# Tuning a minibinder against a heme biosynthesis enzyme

Target sequence: MNEARIDLLKKYIEEDPTDPFNYYGLACEYVQTKPEEALRIFKTLLKDYAEYLPTYYQTGQLLEAYELEDEALEVYAQGMILAKTQGNNKTFQELNSVHQNLLFEME

Starting binder sequence: GLSEEEGREKLAKVKSRLKKAMQSIARLIKKALPTKKEQKKAFKELKKIELNAAKNKAKEIALKSGVPEEEVEKIAEEGEEYIEKAKKELN

Predicted starting complex, target first:
Amino acid sequence: MNEARIDLLKKYIEEDPTDPFNYYGLACEYVQTKPEEALRIFKTLLKDYAEYLPTYYQTGQLLEAYELEDEALEVYAQGMILAKTQGNNKTFQELNSVHQNLLFEME
Amino acid sequence: GLSEEEGREKLAKVKSRLKKAMQSIARLIKKALPTKKEQKKAFKELKKIELNAAKNKAKEIALKSGVPEEEVEKIAEEGEEYIEKAKKELN
């Protein structure tokens, strides 16, 4: 955990509470050490900043780590649709890859 | 390798996952896109991607387990049925 970076991101949020980049960065810093807090922030981003494309991959990955497969599949699919709307083919392909791996992953 | 029984169980899971994927995609497209034209275009593309992935996985399972190719073709047929049902949810 990088406490200095976390403190800086919190300061940026105070200075501009409407920029999803800062909330996203904070959630990413929390993924390893406070994963419940990271997930809470990511879910808020999905609700309040649904157009912020980076959230979908990270949220899906964290949901997979918690074995919440149905939720992860839905978040990845949401991101794929959004990526199409934004013309972001690279992110579409990245989301499609993790979506298909999870959807048809067998033993 | 897989036994034929194990292969059939995995194929059933592929079918179940494909059905769920089609329902989810249709619902999400309807919520995300404002026009029927955009919804139809997105669904056409995504259904093809999901169906092809399911067929490829079914072929892999059949090769490893000795389940007959006929069972793989059933995945494709049922997949088309799931697609038609999900398509109706768009209109």

The target is a heme biosynthesis enzyme from Cytophagia, or possibly one domain of it, and the binder is a 91-residue helical miniprotein. The site is mostly helical. It offers hydrophobic side chains, including I81, F92, L103 and F104, alongside the acidic D70 and E74 and the basic K84.

In the starting design, binder helix 1 runs past target F104, L103, D70, E74 and I81, while helix 2 faces target K84, F92, H99, Q100 and F104. All structures and outcomes here are computed rather than measured, with the effect of each change inferred from how a structure prediction rates the interface.

## Step 1: E50->I

Predicted affinity rises sharply when E50, in binder helix 2, becomes isoleucine. The glutamate forms a hydrogen bond with target H99, whereas the isoleucine rests against that histidine, with target L103 and F104 nearby. Burying a carboxylate means stripping away tightly held water, so a nonpolar side chain probably suits these surroundings better, even at the cost of a hydrogen bond. This variant becomes the parent sequence, on which the next step builds.

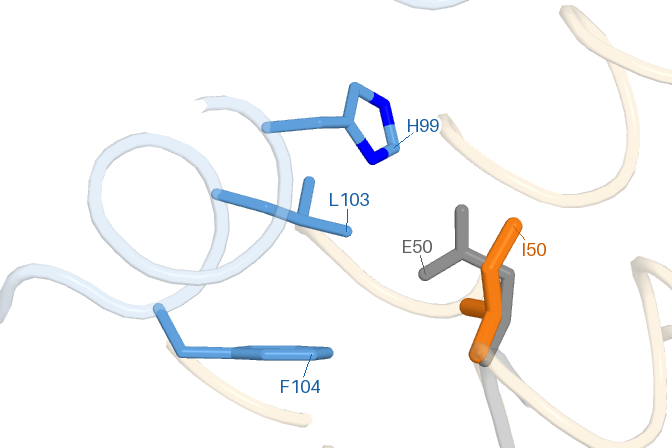
E50->I near target H99, L103 and F104, with the old side chain in gray, the new one in orange and target residues in blue. In every panel, a dashed line is a polar contact in that particular model; the discussion ignores those that don't recur across predictions.

## Step 2: R17->Q + A42->L

Together, R17->Q in helix 1 and A42->L in helix 2 are predicted to improve binding. Glutamine gives up the arginine's salt bridge to target E69 and its hydrogen bond to the L102 backbone. It keeps the backbone hydrogen bond and packing with target L103, and adds contact with F104. At position 42, alanine has no consistent partner, while leucine reaches target I81 and K84.

Elsewhere, binder S24 gains a hydrogen bond to target E74, binder L28 meets target I81 as binder L33 leaves it, and binder I50 loses contact with target H99. Added packing at both ends of the site may explain the gain, though neither change can be credited alone. Both join the parent sequence.

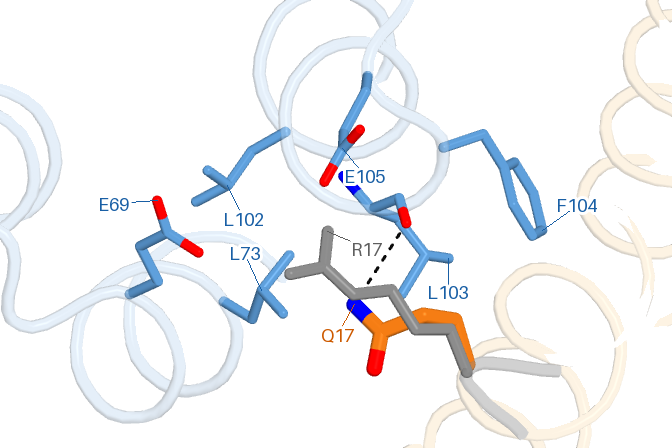
R17->Q with the surrounding target residues, including E69, L102, L103 and F104.

## Step 3: I49->V

Shortening I49 in helix 2 to valine leaves predicted affinity about the same. Isoleucine lies against target F92; valine, one carbon smaller, loses that contact and only grazes target N96 and Q100. This suggests that position 49 contributes little by touching F92. The parent sequence keeps isoleucine.

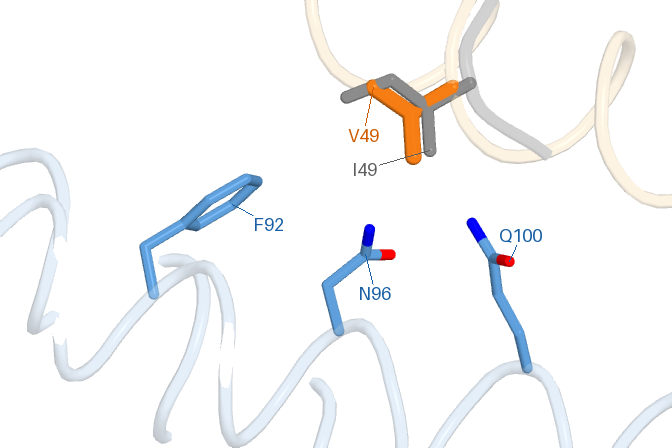
I49->V beside target F92, N96 and Q100.

## Step 4: I29->M + K57->M

With methionine replacing both I29 and K57, the design is a far poorer predicted binder. In the parent sequence, I29 on helix 1 contacts target I81, while K57 on helix 2 lies along target F104 and M106 and donates a hydrogen bond to the E105 backbone.

The variant cannot be placed reliably on the target, so its contacts are unknown. Methionine lacks both the compact branching of isoleucine and the hydrogen-bonding amine of lysine, and either loss could matter. Neither change is kept.

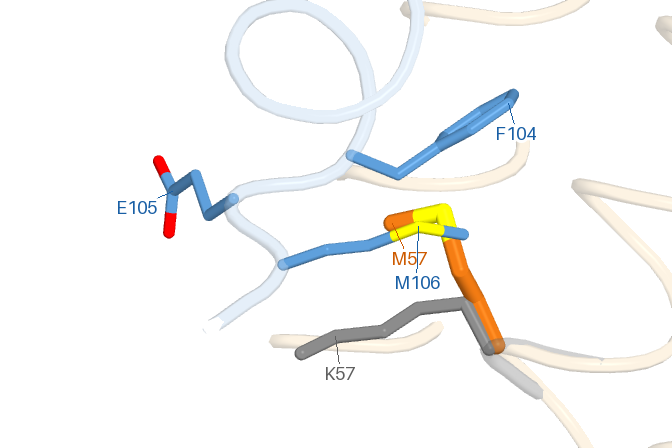
K57->M near target F104, E105 and M106, with the variant laid onto the pose of the parent sequence.

## Step 5: S24->H

Predicted affinity falls steeply with histidine in place of S24 in helix 1. The serine's hydrogen bond to target E74 gives way to a marginal contact, and a new salt bridge between binder K13 and target E105 does not compensate. Histidine can form hydrogen bonds too, but its ring may be too bulky to align where a small hydroxyl fits. Serine stays.

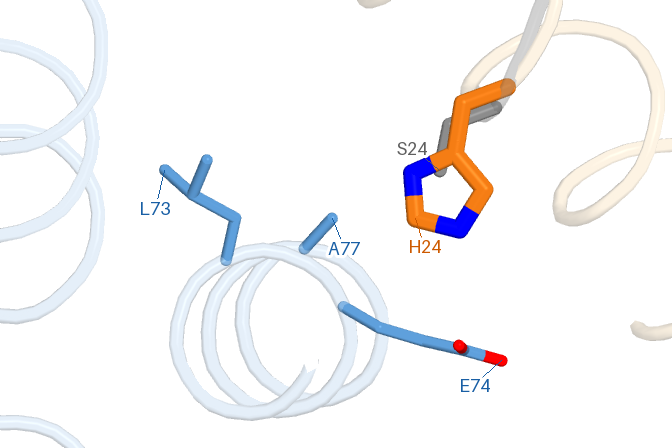
S24->H facing target L73, E74 and A77.

## Step 6: K13->F

Changing K13 in helix 1 to phenylalanine has little effect on predicted affinity. The lysine only brushes target E105, whereas the ring settles against target F104, E105 and M106. Meanwhile, binder I50 and A53 lose contact with target F104, and binder K57 loses its hydrogen bond to the target backbone. Gains on one helix appear to be offset on the other, a reason to inspect the whole interface after any change. The parent sequence is retained.

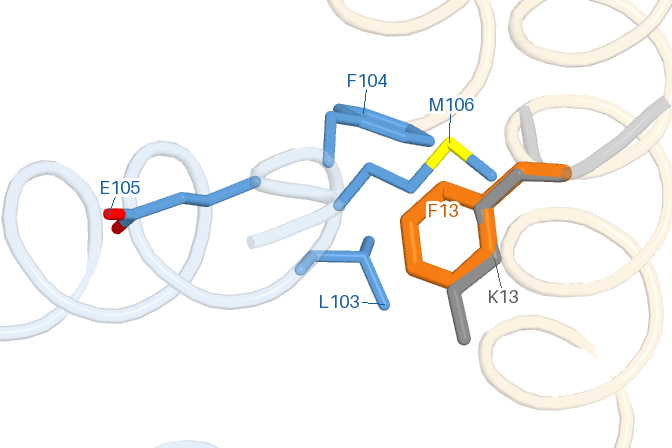
K13->F alongside target L103, F104, E105 and M106.

## Step 7: E45->M

Replacing E45 in helix 2 with methionine is predicted to impair binding severely. The glutamate forms a salt bridge with target K84, and the variant has no trustworthy bound arrangement to compare with it. Methionine offers similar reach without charge, which hints that a negative charge matters near this lysine. The change is dropped.

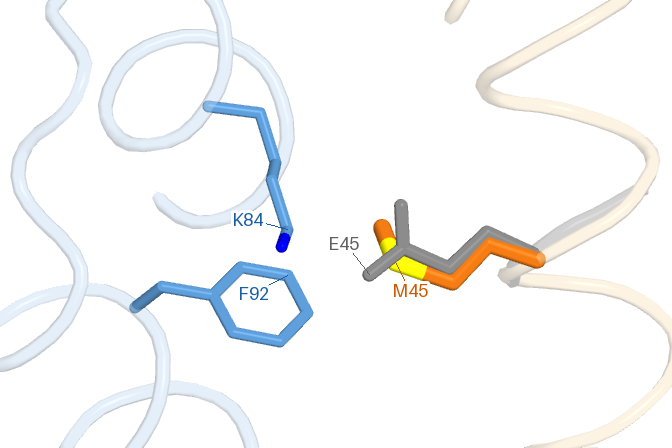
E45->M near target K84 and F92, with the variant superimposed on the pose of the parent sequence.

## Step 8: K20->Y + I25->N

Predicted affinity decreases when helix 1 takes on both K20->Y and I25->N. The lysine's salt bridge with target D70 is exchanged for a tyrosine hydrogen bond to the D70 backbone and packing against target L73. At position 25, isoleucine skims target I81, and asparagine makes similarly faint contact with target A77 and I81.

The cost could come from losing the charge pair, from placing a polar residue with low helix propensity beside a nonpolar surface, or from both. The parent sequence takes neither change.

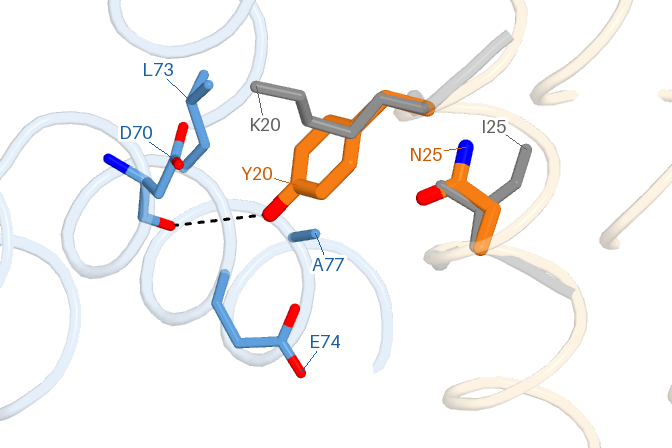
K20->Y + I25->N opposite target D70, L73, E74 and A77.

## Step 9: I49->R

Arginine in place of I49 gives about as good a predicted binder as the parent sequence. It preserves the contact with target F92, and its backbone forms a hydrogen bond to target Q100. Since both a short valine and a long, charged arginine are accepted, this position probably has room around it and access to solvent. The change is not carried forward.

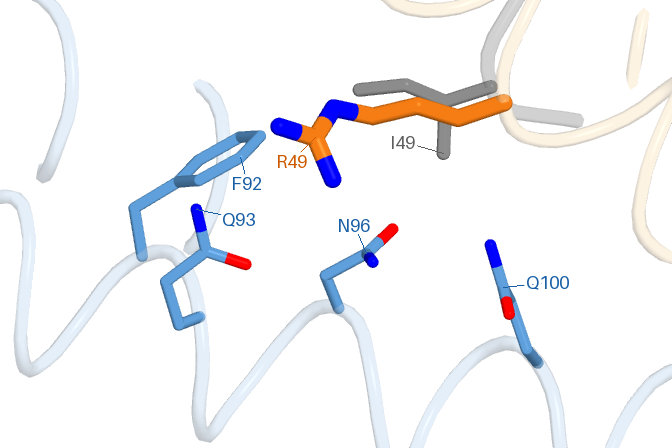
I49->R among target F92, Q93, N96 and Q100.

## Step 10: E45->K

Swapping E45 for lysine makes predicted affinity fall sharply. Lysine cannot reproduce the glutamate's salt bridge to target K84, and the prediction does not settle on a dependable placement for the binder. Repulsion between the lysines is plausible, but neutral methionine also fares badly, so removal of the acid may be explanation enough. E45 remains.

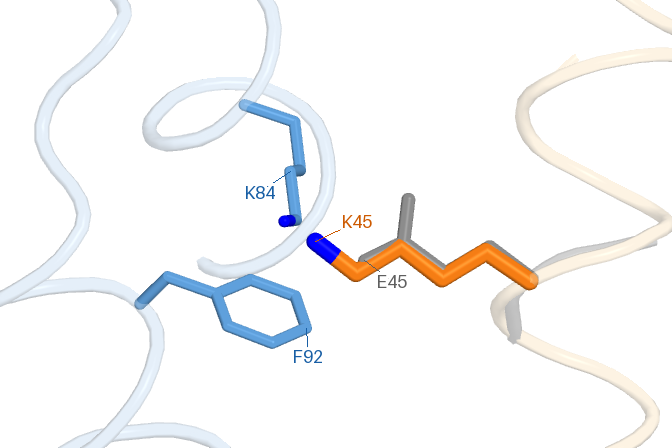
E45->K near target K84 and F92, with the variant overlaid on the pose of the parent sequence.

## Step 11: Q17->F + I50->T

The combination of Q17->F and I50->T yields a much poorer predicted binder. In the parent sequence, Q17 and I50 converge on target F104 from different helices, and Q17 also hydrogen-bonds to the backbone of target L103. Phenylalanine's side chain cannot make that bond, while threonine offers less nonpolar surface than isoleucine. Either could be responsible, and the modelled complex is too uncertain to separate them. Both changes are set aside.

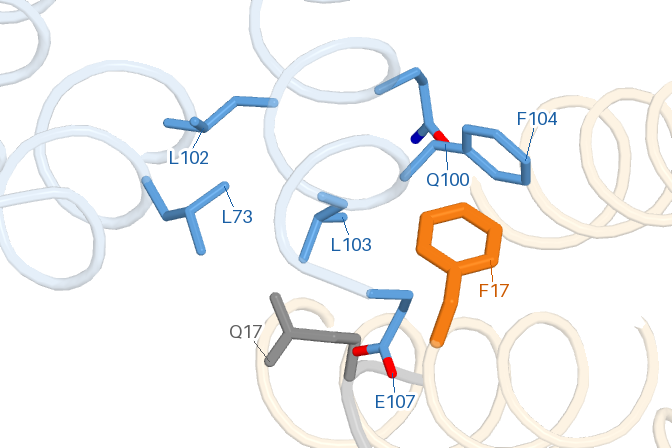
Q17->F with nearby target residues, including L73, L102, L103 and F104.

## Step 12: E45->D

Predicted affinity holds roughly steady when E45 becomes aspartate. The shorter acid loses the salt bridge to target K84 and makes no persistent contact with the target.

This refines the reading of steps 7 and 10. The direct salt bridge appears dispensable, yet both acids fare far better than methionine or lysine. Negative charge itself may be what counts, perhaps through longer-range attraction or an effect on the binder's own fold; the contacts alone do not explain it. The parent sequence keeps glutamate.

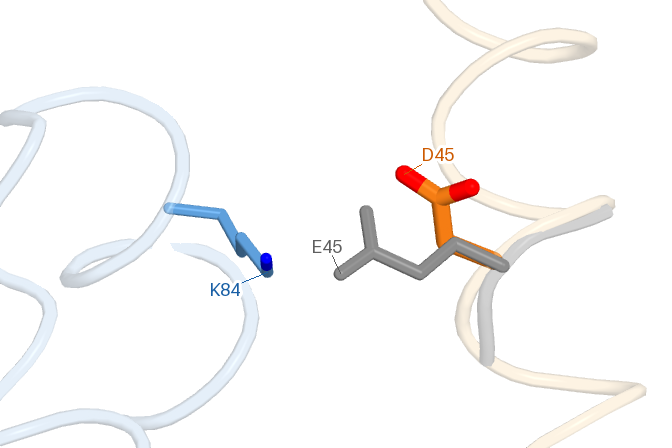
E45->D next to target K84.

## Step 13: A54->W

Tryptophan in place of A54 in helix 2 is predicted to impair binding greatly. Both residues touch target F104, but with tryptophan present, binder Q17 and I50 lose their contacts with that ring. Farther away, binder S24 loses its hydrogen bond to target E74, while binder K13 picks up contact with target E107. The large indole probably acts as a wedge where alanine allows a close approach. Alanine is retained.

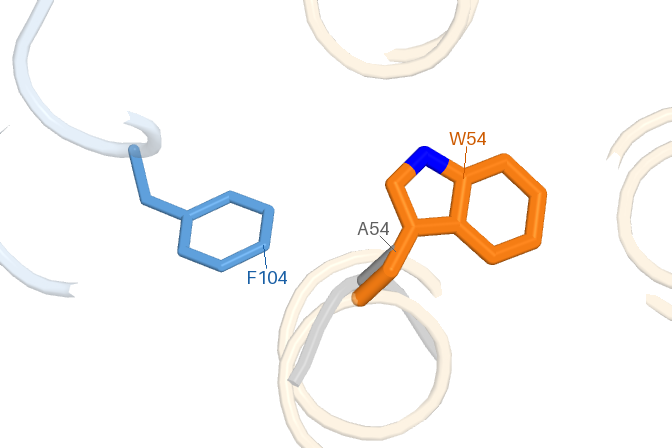
A54->W against target F104.

## Step 14: A76->V + K85->E

Making A76->V and K85->E in binder helix 3 leaves predicted affinity essentially unchanged. Neither position engages the target consistently, before or after. That fits a role for this helix as a scaffold behind the binding face, and the parent sequence stays as it is.

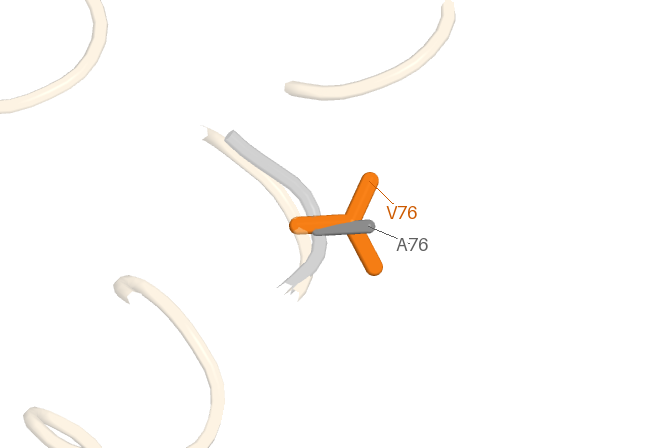
A76->V in the binder, with no target residue close enough to be drawn.

## Step 15: L42->K + K48->Q

Predicted affinity decreases greatly with L42->K and K48->Q, both in helix 2. In the parent sequence, L42 nestles against target I81 and K84, while K48 has no regular partner on the target. The variant's position on the target is unresolved.

Position 42 is the likelier cause, since lysine there would bring a positive charge up to a hydrophobic residue and another lysine. However, K48->Q is not tested alone and may contribute. Neither is adopted.

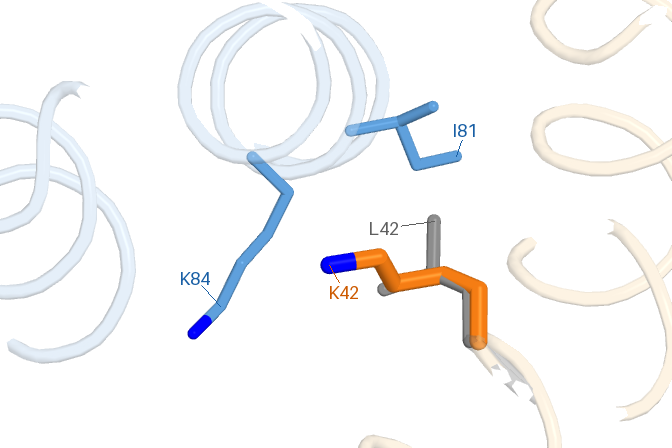
L42->K near target I81 and K84, with the variant laid onto the pose of the parent sequence.

## Step 16: I49->H

Histidine at binder position 49 makes no clear difference to predicted affinity. It retains isoleucine's contact with target F92, adds contact with N96, and forms a hydrogen bond from its backbone to target Q100. As with arginine, the extra contacts bring no evident benefit, which supports the view that this position is permissive. Isoleucine stays.

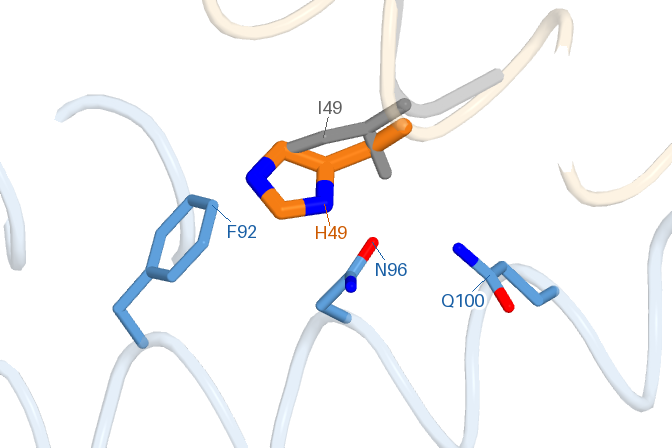
I49->H beside target F92, N96 and Q100.

## The resulting design

The best design is the one from step 2, carrying R17->Q + A42->L + E50->I. It is a far better predicted binder than the starting design, and its interface is modelled with confidence.

Final binder sequence: GLSEEEGREKLAKVKSQLKKAMQSIARLIKKALPTKKEQKKLFKELKKIILNAAKNKAKEIALKSGVPEEEVEKIAEEGEEYIEKAKKELN

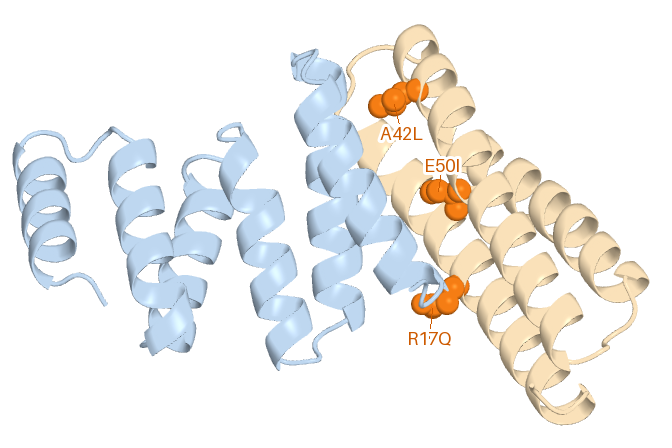
The whole final complex, with the target in pale blue, the binder in pale orange and the side chains from R17->Q + A42->L + E50->I as orange spheres.

## What this target wants from a binder

Around target L103 and F104, the predictions favor a close-fitting, largely nonpolar surface. Isoleucine in place of glutamate at binder position 50 has the clearest support, and position 54 does much better with alanine than with tryptophan. Binder V14, A21 and A53 complete this surface, while Q17 and K57 combine packing with hydrogen bonds to the target backbone.

Around target I81 and F92, the favored design presents aliphatic residues: L28, I29, L42 and L46. Its polar residues complement the target's charges, with K20 facing target D70, a small S24 and a basic R27 facing target E74, and either acid at position 45 near target K84. The evidence for binder positions 17, 20, 29, 42 and 57 comes from paired changes, and the roles of 14, 21, 27, 28, 46 and 53 rest on modelled contacts alone.

The predictions argue against bulky rings at positions 24 and 54, against losing the negative charge at 45 and, less certainly, against lysine at 42. The changes tried at 13, 49, 76 and 85 are tolerated without predicted gain, even where they add contacts.